# Mutations in an antibody Fv against the glycine cleavage system H protein

Target, glycine cleavage system H protein (residues written without a prefix): MGVVRGCEVPEDLLYNIDNNVWIRKESDGTATVGLTSYACSLAGQIVSYTPKKVGKAVKKDKSCATVESGKWVGPAKTPVSGEVVATNDAVAAKPGLINEDPYGEGWLVKIKPDDWDGETGDLKTGGDALAAFEAKMDSDGFGGC

Starting Fv (heavy chain H:, light chain L:, each numbered sequentially): VH: QVQLQQSRAELARPGASVKMSCKASGYSFALYDIQWVKQRPGQALEWIGYILPVLDMWKNNQKFKDKATLTADKSSSTAYMQLSSLTSDDSAVYYCAREGKTDHYWGQGTTLTVSS VL: DIVLTQSPAILSVTPGDSVSLSCRASQSVGTELHWYQQRSHESPRLLITYATTLASGIPSRFSGNGSGTDFTLNINSVETEDFGMYFCQQVKGGRYTFGGGTKLEIK

The predicted pose of the binder on its target:
Amino acid sequence: MGVVRGCEVPEDLLYNIDNNVWIRKESDGTATVGLTSYACSLAGQIVSYTPKKVGKAVKKDKSCATVESGKWVGPAKTPVSGEVVATNDAVAAKPGLINEDPYGEGWLVKIKPDDWDGETGDLKTGGDALAAFEAKMDSDGFGGC
Amino acid sequence: QVQLQQSRAELARPGASVKMSCKASGYSFALYDIQWVKQRPGQALEWIGYILPVLDMWKNNQKFKDKATLTADKSSSTAYMQLSSLTSDDSAVYYCAREGKTDHYWGQGTTLTVSS
Amino acid sequence: DIVLTQSPAILSVTPGDSVSLSCRASQSVGTELHWYQQRSHESPRLLITYATTLASGIPSRFSGNGSGTDFTLNINSVETEDFGMYFCQQVKGGRYTFGGGTKLEIK
């Protein structure tokens, strides 16, 4: 488990650093998308979650779900294009799971990717992701989780 | 010094759109909300909405839901507001302001005049 | 929307007077209320945040009190630079509203 300024950053996930999302390819060929712990720290307590419906096509860097905290509403931007194949009923019932377990139970959508190899080349993982998050936290002026 | 530099005055015709800018300096742009406020001559301030640049998250006054679109560009430290389907009621000074816990900083305002 | 009613609309005073400006909310906002000053032809300036906290760089002659629905901005010993408009703003729940303002003018 990687940690950057107190924020958890699992080293086995792929990250879009600027959009603050992670993605993990599953053994069945689908991919799971969620928010980073950094995004959750910045957003505060999530109170609403509205994913794109199962069957909807989504494009890389466009919304796959909308989240609302007490103050703001905004998109979680998918790291890859594809079709939404699952949404998270547990998060729908308890949106705060996103804050409590962003890398586990707090996942947002599952996508069947259109072109995994073609669209994941700009994503970071492992030590590169840790270094990139630290640089982003410096650039943002963020002190820590 | 924290500064918010707003774009110059705009003259537009009814039905058009305009996009105003608010360039921030002197602080870490990403982590602070930028709010937008309308003030018609001799009238009170009216909240339009705000945006948190780091997450591209926002909230609007419902009155402006179809009128104003808020965006931010972290690479240039600039917030934008686009006003669409302009009418004479949109003639006003528009301010951006950085929100914080104990300090709010305001831009100088952008005057929009909508006339035929 | 939460309506903020400011009174009086106009307050005429002599420099050196102490004054109180009222802001009443249509429903409770707790302490989530800010006060702004706006001098003629200038941008608004934050005076008081969260009902009672003096903003950075604001003289101690300004103070705020209140909670719930009734809020007061106090100016002890008004100075010539204090003349202008004063607005309250509520920020409860992230859906902001402003009051109509009080004009502080020289007598």

All structures and binding outcomes here are predictions from computed models, not measurements.

Trial 1. H:L31→H + H:K59→Y is predicted to bind far worse than the starting design. In that design, H:L31 of CDR-H1 rests against D140, G141 and F142, while H:K59 of CDR-H2 lies along K71 and hydrogen-bonds to the G70 backbone. The variant cannot be placed reliably on the target. A more polar side chain at H:31 or the loss of the flexible amine at H:59 could be responsible.

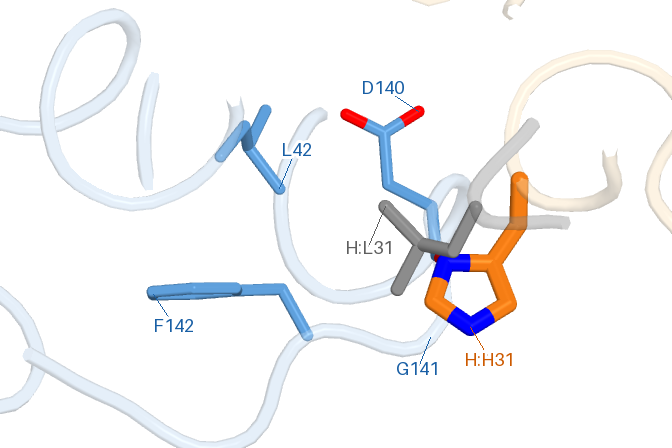
H:L31→H beside L42, D140, G141 and F142, with the old side chain gray, the new one orange and target residues blue, as in all close-ups. Dashes in these pictures mark polar contacts in a single prediction; the discussion ignores those that don't recur across predictions.

Trial 2. H:S28→H + H:Y50→K outperforms the starting design in silico and becomes the parent sequence. In CDR-H1, serine only grazes D140 and G141, whereas histidine lies against both and hydrogen-bonds to the S139 backbone. In CDR-H2, H:K50 keeps the tyrosine's contact with W72 but gives up its packing and backbone hydrogen bond at K71. Nearby, H:D33 loses its salt bridge to K71 and its hydrogen bond to W72, while H:K59 gains a salt bridge to E68 and H:W58 settles against V73. The benefit may come from either mutation or from this rearrangement.

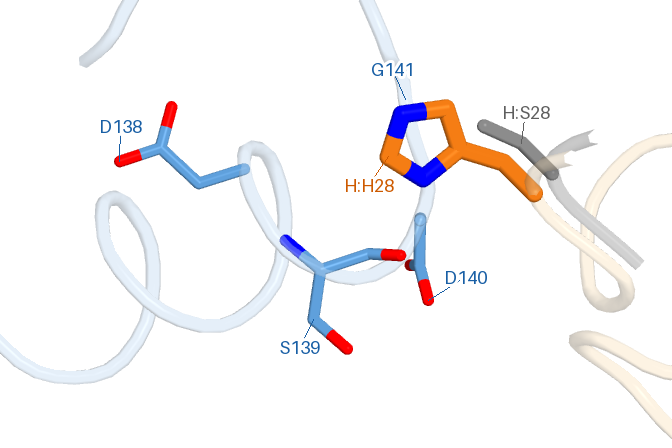
H:S28→H with target residues D138, S139, D140 and G141.

Trial 3. With H:H28→T + L:K92→H, predicted binding is essentially unchanged, and the parent sequence stays. Threonine still touches D140 but loses G141 and the hydrogen bond to S139. In CDR-L3, L:K92 only brushes K71, and histidine makes no lasting contact. Unless the mutations offset each other, neither the S139 bond nor this light-chain lysine appears to contribute much.

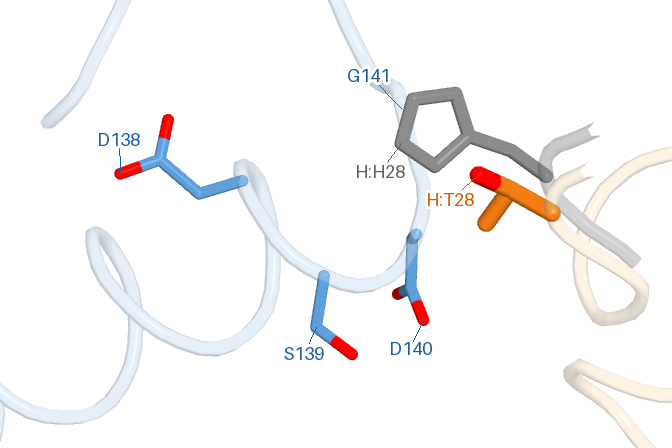
H:H28→T near D138, S139, D140 and G141.

Trial 4. H:H28→R performs about as well as the parent sequence in silico and is not kept. Arginine preserves the contacts with D140 and G141 and hydrogen-bonds to the backbone of D138 instead of S139. This looks like an even exchange, with no salt bridge forming despite the neighboring aspartates.

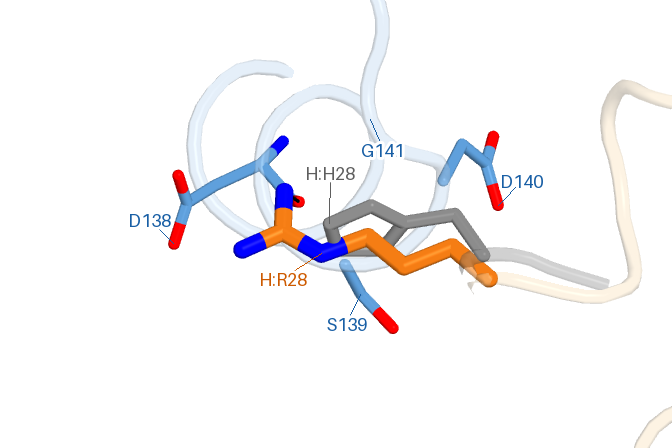
H:H28→R alongside D138, S139, D140 and G141.

Trial 5. H:M57→F is predicted to bind better and enters the parent sequence. Methionine at this CDR-H2 position touches A43, W72, V73 and G74. Phenylalanine keeps all of these and also reaches V67 and P75, while H:L55 regains a contact with A43. The broad, rigid ring probably fills this largely nonpolar site more completely than a slender, flexible chain does.

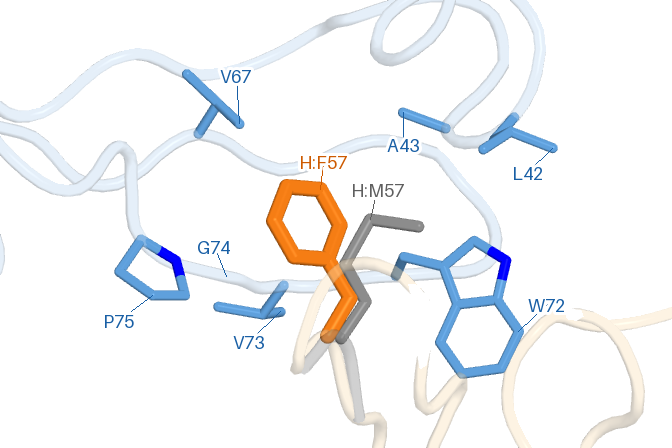
H:M57→F among L42, A43, V67, W72, V73, G74 and P75.

Trial 6. Predicted binding is far weaker with H:V54→K, so valine remains. In CDR-H2, H:V54 makes a simple hydrophobic contact with L42. Lysine keeps it, reaches Y38 and forms a salt bridge with D140, but also brings its positive charge close to K136. Meanwhile H:A30 loses contact with D140, and H:L55 with A43. Repulsion and disturbed packing plausibly outweigh the new ion pair.

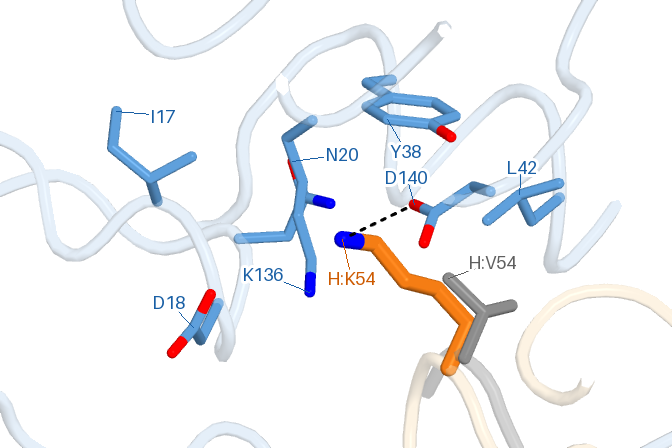
H:V54→K with Y38, L42, K136 and D140 among the surrounding target residues.

Trial 7. H:L55→M leaves predicted binding about level, and leucine is retained. This CDR-H2 leucine covers A39, L42 and A43 on a target helix. Methionine holds A39 and L42 and trades A43 for N20, while H:F57 gains L42 at the expense of V67 and V73. The site seems to accept another flexible hydrophobic side chain of similar size.

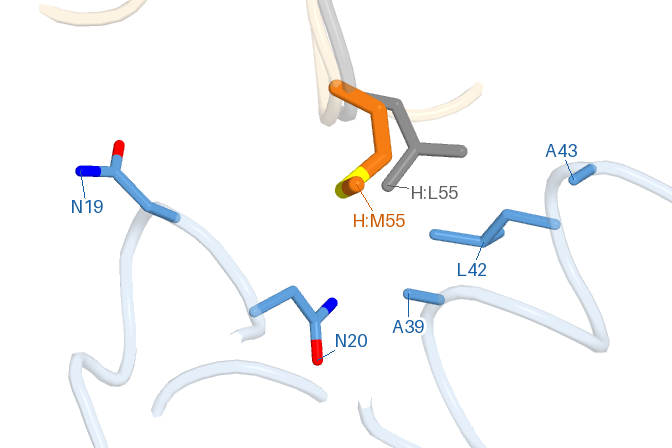
H:L55→M next to N19, N20, A39, L42 and A43.

Trial 8. H:V54→F + H:L55→I is far inferior by the score and is set aside. Both parent residues lean on L42, with H:L55 also covering A39 and A43, but the variant has no dependable binding arrangement. Since both replacements are hydrophobic, shape is the likelier problem: a bulky ring at H:54, branching next to the backbone at H:55, or both.

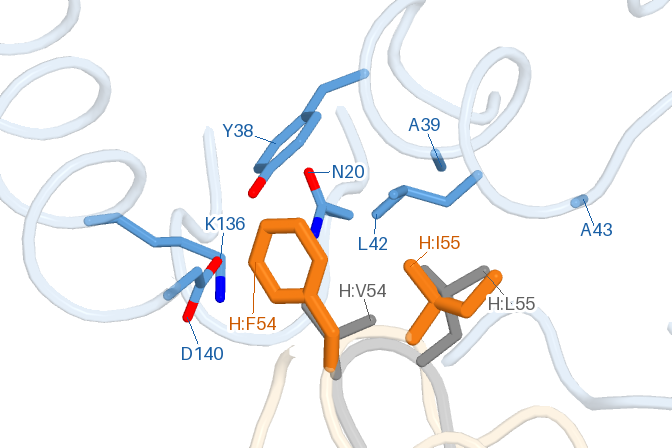
H:V54→F + H:L55→I laid onto the parent's pose, near Y38, A39, L42 and A43.

Trial 9. H:K50→W is predicted to bind worse, so lysine stays. Tryptophan keeps the contact with W72, adds packing and a backbone hydrogen bond at K71, and restores the salt bridge between H:D33 and K71. However, H:W58 no longer rests on V73. The pattern resembles that of the original tyrosine, suggesting that an aromatic ring here favors a less productive fit, although the contacts alone do not settle why.

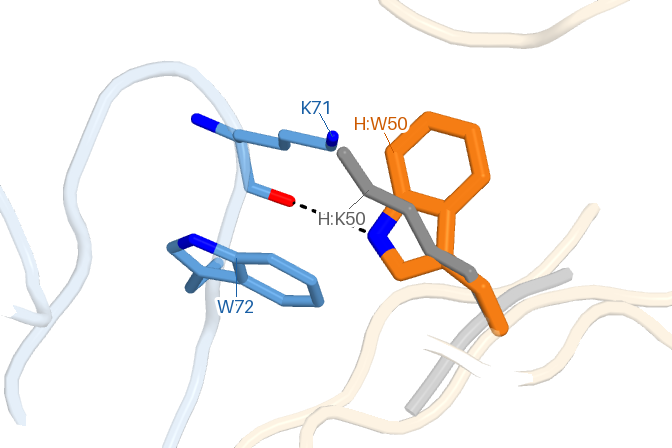
H:K50→W beside K71 and W72.

Trial 10. H:L31→K + L:G94→V sharply reduces predicted binding and is discarded. In the parent sequence, H:L31 touches L42, D140, G141 and F142, and L:G94 of CDR-L3 skims G70 and K71. The modeled variant has no convincing placement. Lysine may be ill suited to lie between L42 and F142, even with D140 nearby, or valine may strain a loop that relies on glycine.

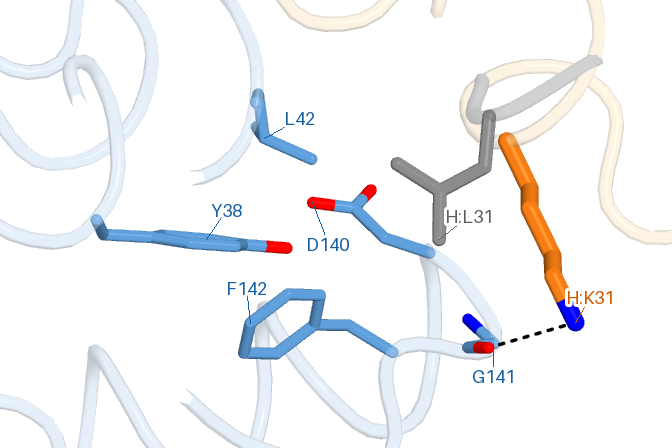
H:L31→K with Y38, L42, D140, G141 and F142.

Trial 11. H:L55→S + H:W58→V underperforms by a wide margin in silico and is not carried forward. No reliable complex emerges. Serine removes most of the nonpolar surface that covers A39, L42 and A43. H:W58 lies against V73 and shares a backbone-to-backbone hydrogen bond with it. Valine could in principle keep that bond, but may support the loop less well.

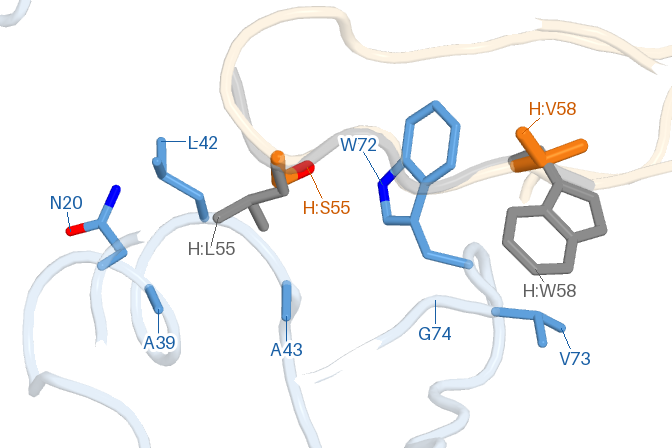
H:L55→S + H:W58→V laid onto the parent's pose, near A39, L42, A43 and V73.

Trial 12. Predicted binding is stronger with H:H28→R + H:D33→T, and both join the parent sequence. Arginine again swaps the S139 backbone hydrogen bond for one to D138, keeping G141 but here losing D140. In CDR-H1, threonine touches W72 just as aspartate does. Arginine alone makes no difference in trial 4, which points toward H:T33, though that comparison predates H:F57. The aspartate has no salt bridge to K71 in the preceding parent, so a neutral residue may avoid the cost of burying a charge against W72.

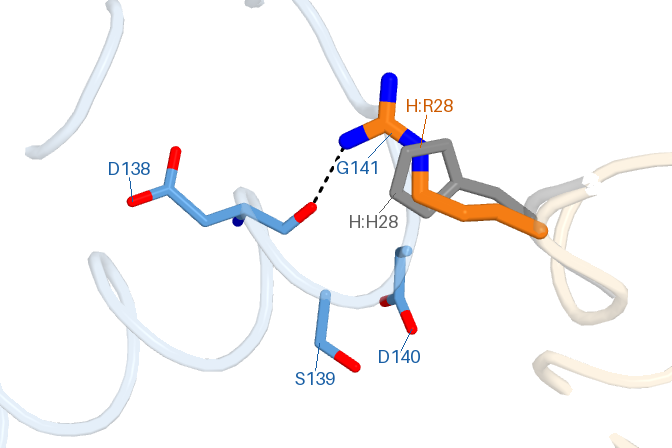
H:H28→R with the target segment D138, S139, D140 and G141.

Trial 13. H:R28→H + H:F57→Y is predicted to bind far worse, leaving the parent sequence as it is. The variant's position on the target is uncertain. Histidine replaces the arginine that bonds to D138, but it has already served alongside H:F57, so suspicion falls on tyrosine. Its hydroxyl may find neither room nor a partner where phenylalanine meets A43, V67 and the stretch from W72 to P75.

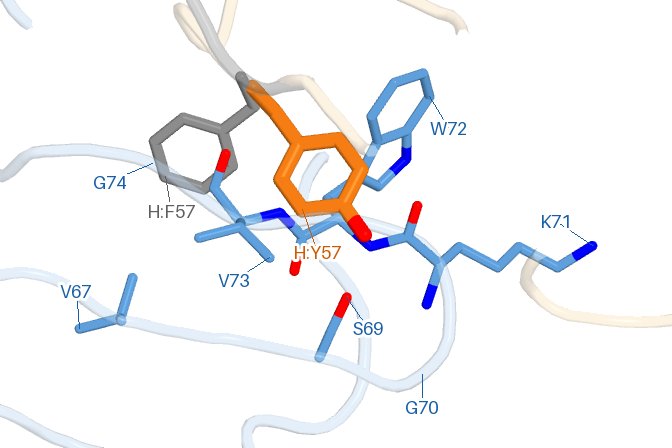
H:F57→Y laid onto the parent's pose, with V67, S69, G70, K71, W72, V73 and G74.

Trial 14. With H:L55→W + L:G94→R, predicted binding is much weaker, and neither mutation is kept. The model offers no trustworthy pose. Tryptophan may be too large for the space leucine occupies against N20, A39, L42 and A43. Arginine would put a positive charge near K71, where glycine makes only glancing contact. The two effects cannot be separated.

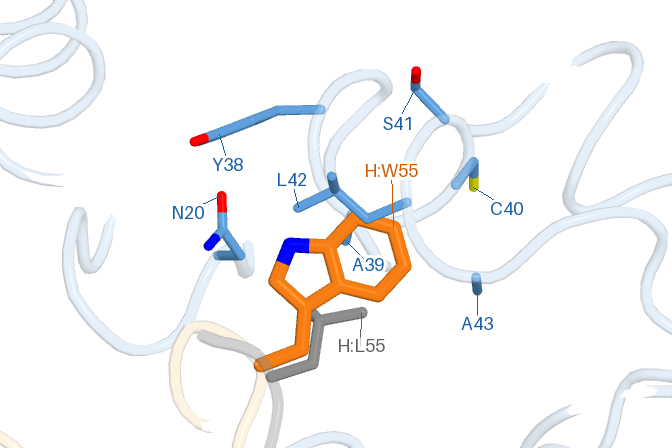
H:L55→W laid onto the parent's pose, near N20, Y38, A39, L42 and A43.

Trial 15. H:L31→F + H:L52→I is far inferior to the parent sequence by the score and is dropped. The modeled Fv binds in a different pose. H:F31 leaves the patch around L42 and F142 to touch E11 and D12 and form a backbone hydrogen bond with G127. In CDR-H2, H:I52 meets T125, whereas leucine meets W72. These contacts more likely reflect a lost fit at the original site than a useful alternative.

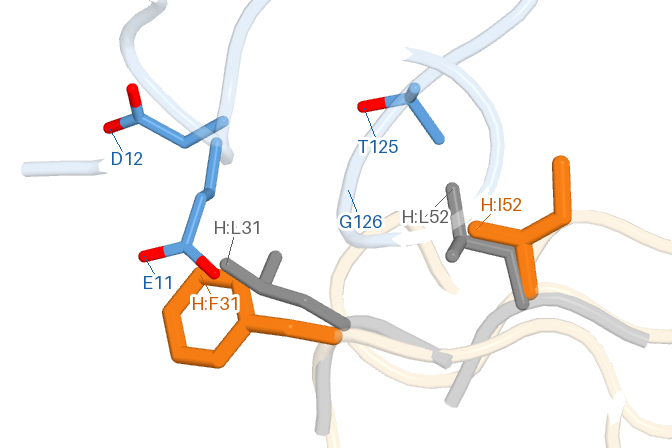
H:L31→F + H:L52→I, with the parent laid onto the variant's pose, beside E11, D12, T125 and G126.

Trial 16. H:L31→K + H:L52→I greatly reduces predicted binding, and both leucines remain. Their contacts, with the L42 and F142 patch and with W72 respectively, give way to no well-defined interface. Each mutation has appeared in another poorly performing pair, so a charge at H:31 and altered branching at H:52 both remain possible causes.

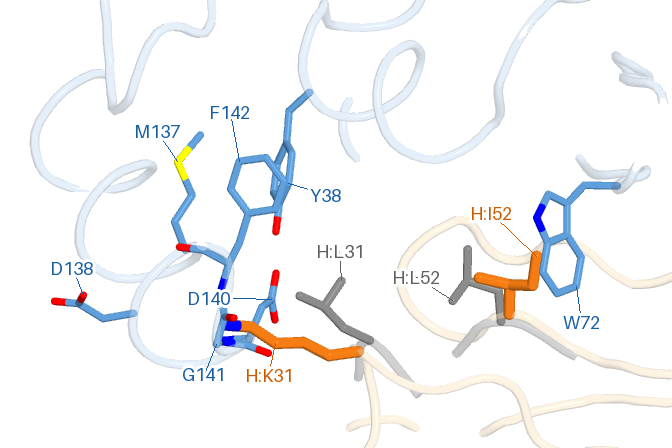
H:L31→K + H:L52→I laid onto the parent's pose, near Y38, W72, D140, G141 and F142.

Trial 17. H:L31→D + H:K59→R underperforms heavily in silico and is not adopted. The variant cannot be docked with confidence. Aspartate would replace leucine's nonpolar packing with a negative charge beside D140. Arginine retains the charge that pairs H:K59 with E68, but its wider tip may fit differently against K71 and W72. Aspartate is the more drastic change, though it is not tested alone.

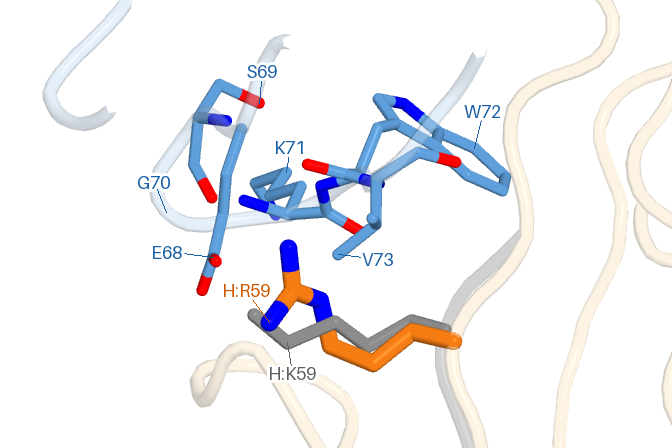
H:K59→R laid onto the parent's pose, with E68, S69, G70, K71, W72 and V73.

The best design is the parent sequence established in trial 12, which carries H:S28→R + H:D33→T + H:Y50→K + H:M57→F. It is predicted to bind far better than the starting design, and its interface is modeled with confidence.

Final Fv: VH: QVQLQQSRAELARPGASVKMSCKASGYRFALYTIQWVKQRPGQALEWIGKILPVLDFWKNNQKFKDKATLTADKSSSTAYMQLSSLTSDDSAVYYCAREGKTDHYWGQGTTLTVSS VL: DIVLTQSPAILSVTPGDSVSLSCRASQSVGTELHWYQQRSHESPRLLITYATTLASGIPSRFSGNGSGTDFTLNINSVETEDFGMYFCQQVKGGRYTFGGGTKLEIK

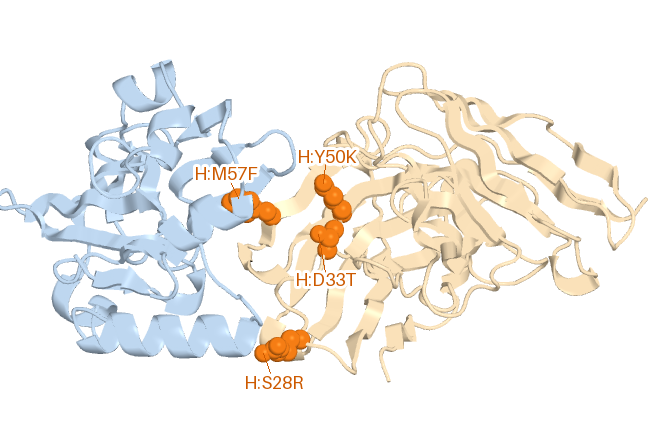
The whole final complex, with the target pale blue, the binder pale orange and side chains that differ from the start shown as orange spheres.

The predictions favor an interface carried by CDR-H1 and CDR-H2, with closely fitted nonpolar side chains at its center. Phenylalanine at H:57 is the clearest single gain, spanning A43, V67 and W72 to P75. Around L42, the models favor valine at H:54, leucine or methionine at H:55, and leucine at H:31, which also reaches F142. W72 is best served by leucine at H:52, a small neutral threonine at H:33 and lysine rather than an aromatic residue at H:50.

Polar contacts complete the modeled fit. H:K59 pairs with E68 and H:D56 with K77, H:W58 bonds backbone to backbone with V73, and H:K50 bonds to the K71 backbone in the final model. H:28 is permissive, accepting arginine, histidine and probably threonine.

The predictions argue directly against lysine at H:54, close to K136, and tryptophan at H:50. On the weaker evidence of paired mutations, they also discourage replacing H:L31, H:L52 or L:G94, adding a hydroxyl at H:57, and making H:55 much smaller or larger. On this target, an added salt bridge or hydrogen bond is not predicted to help when it comes at the expense of neighboring packing.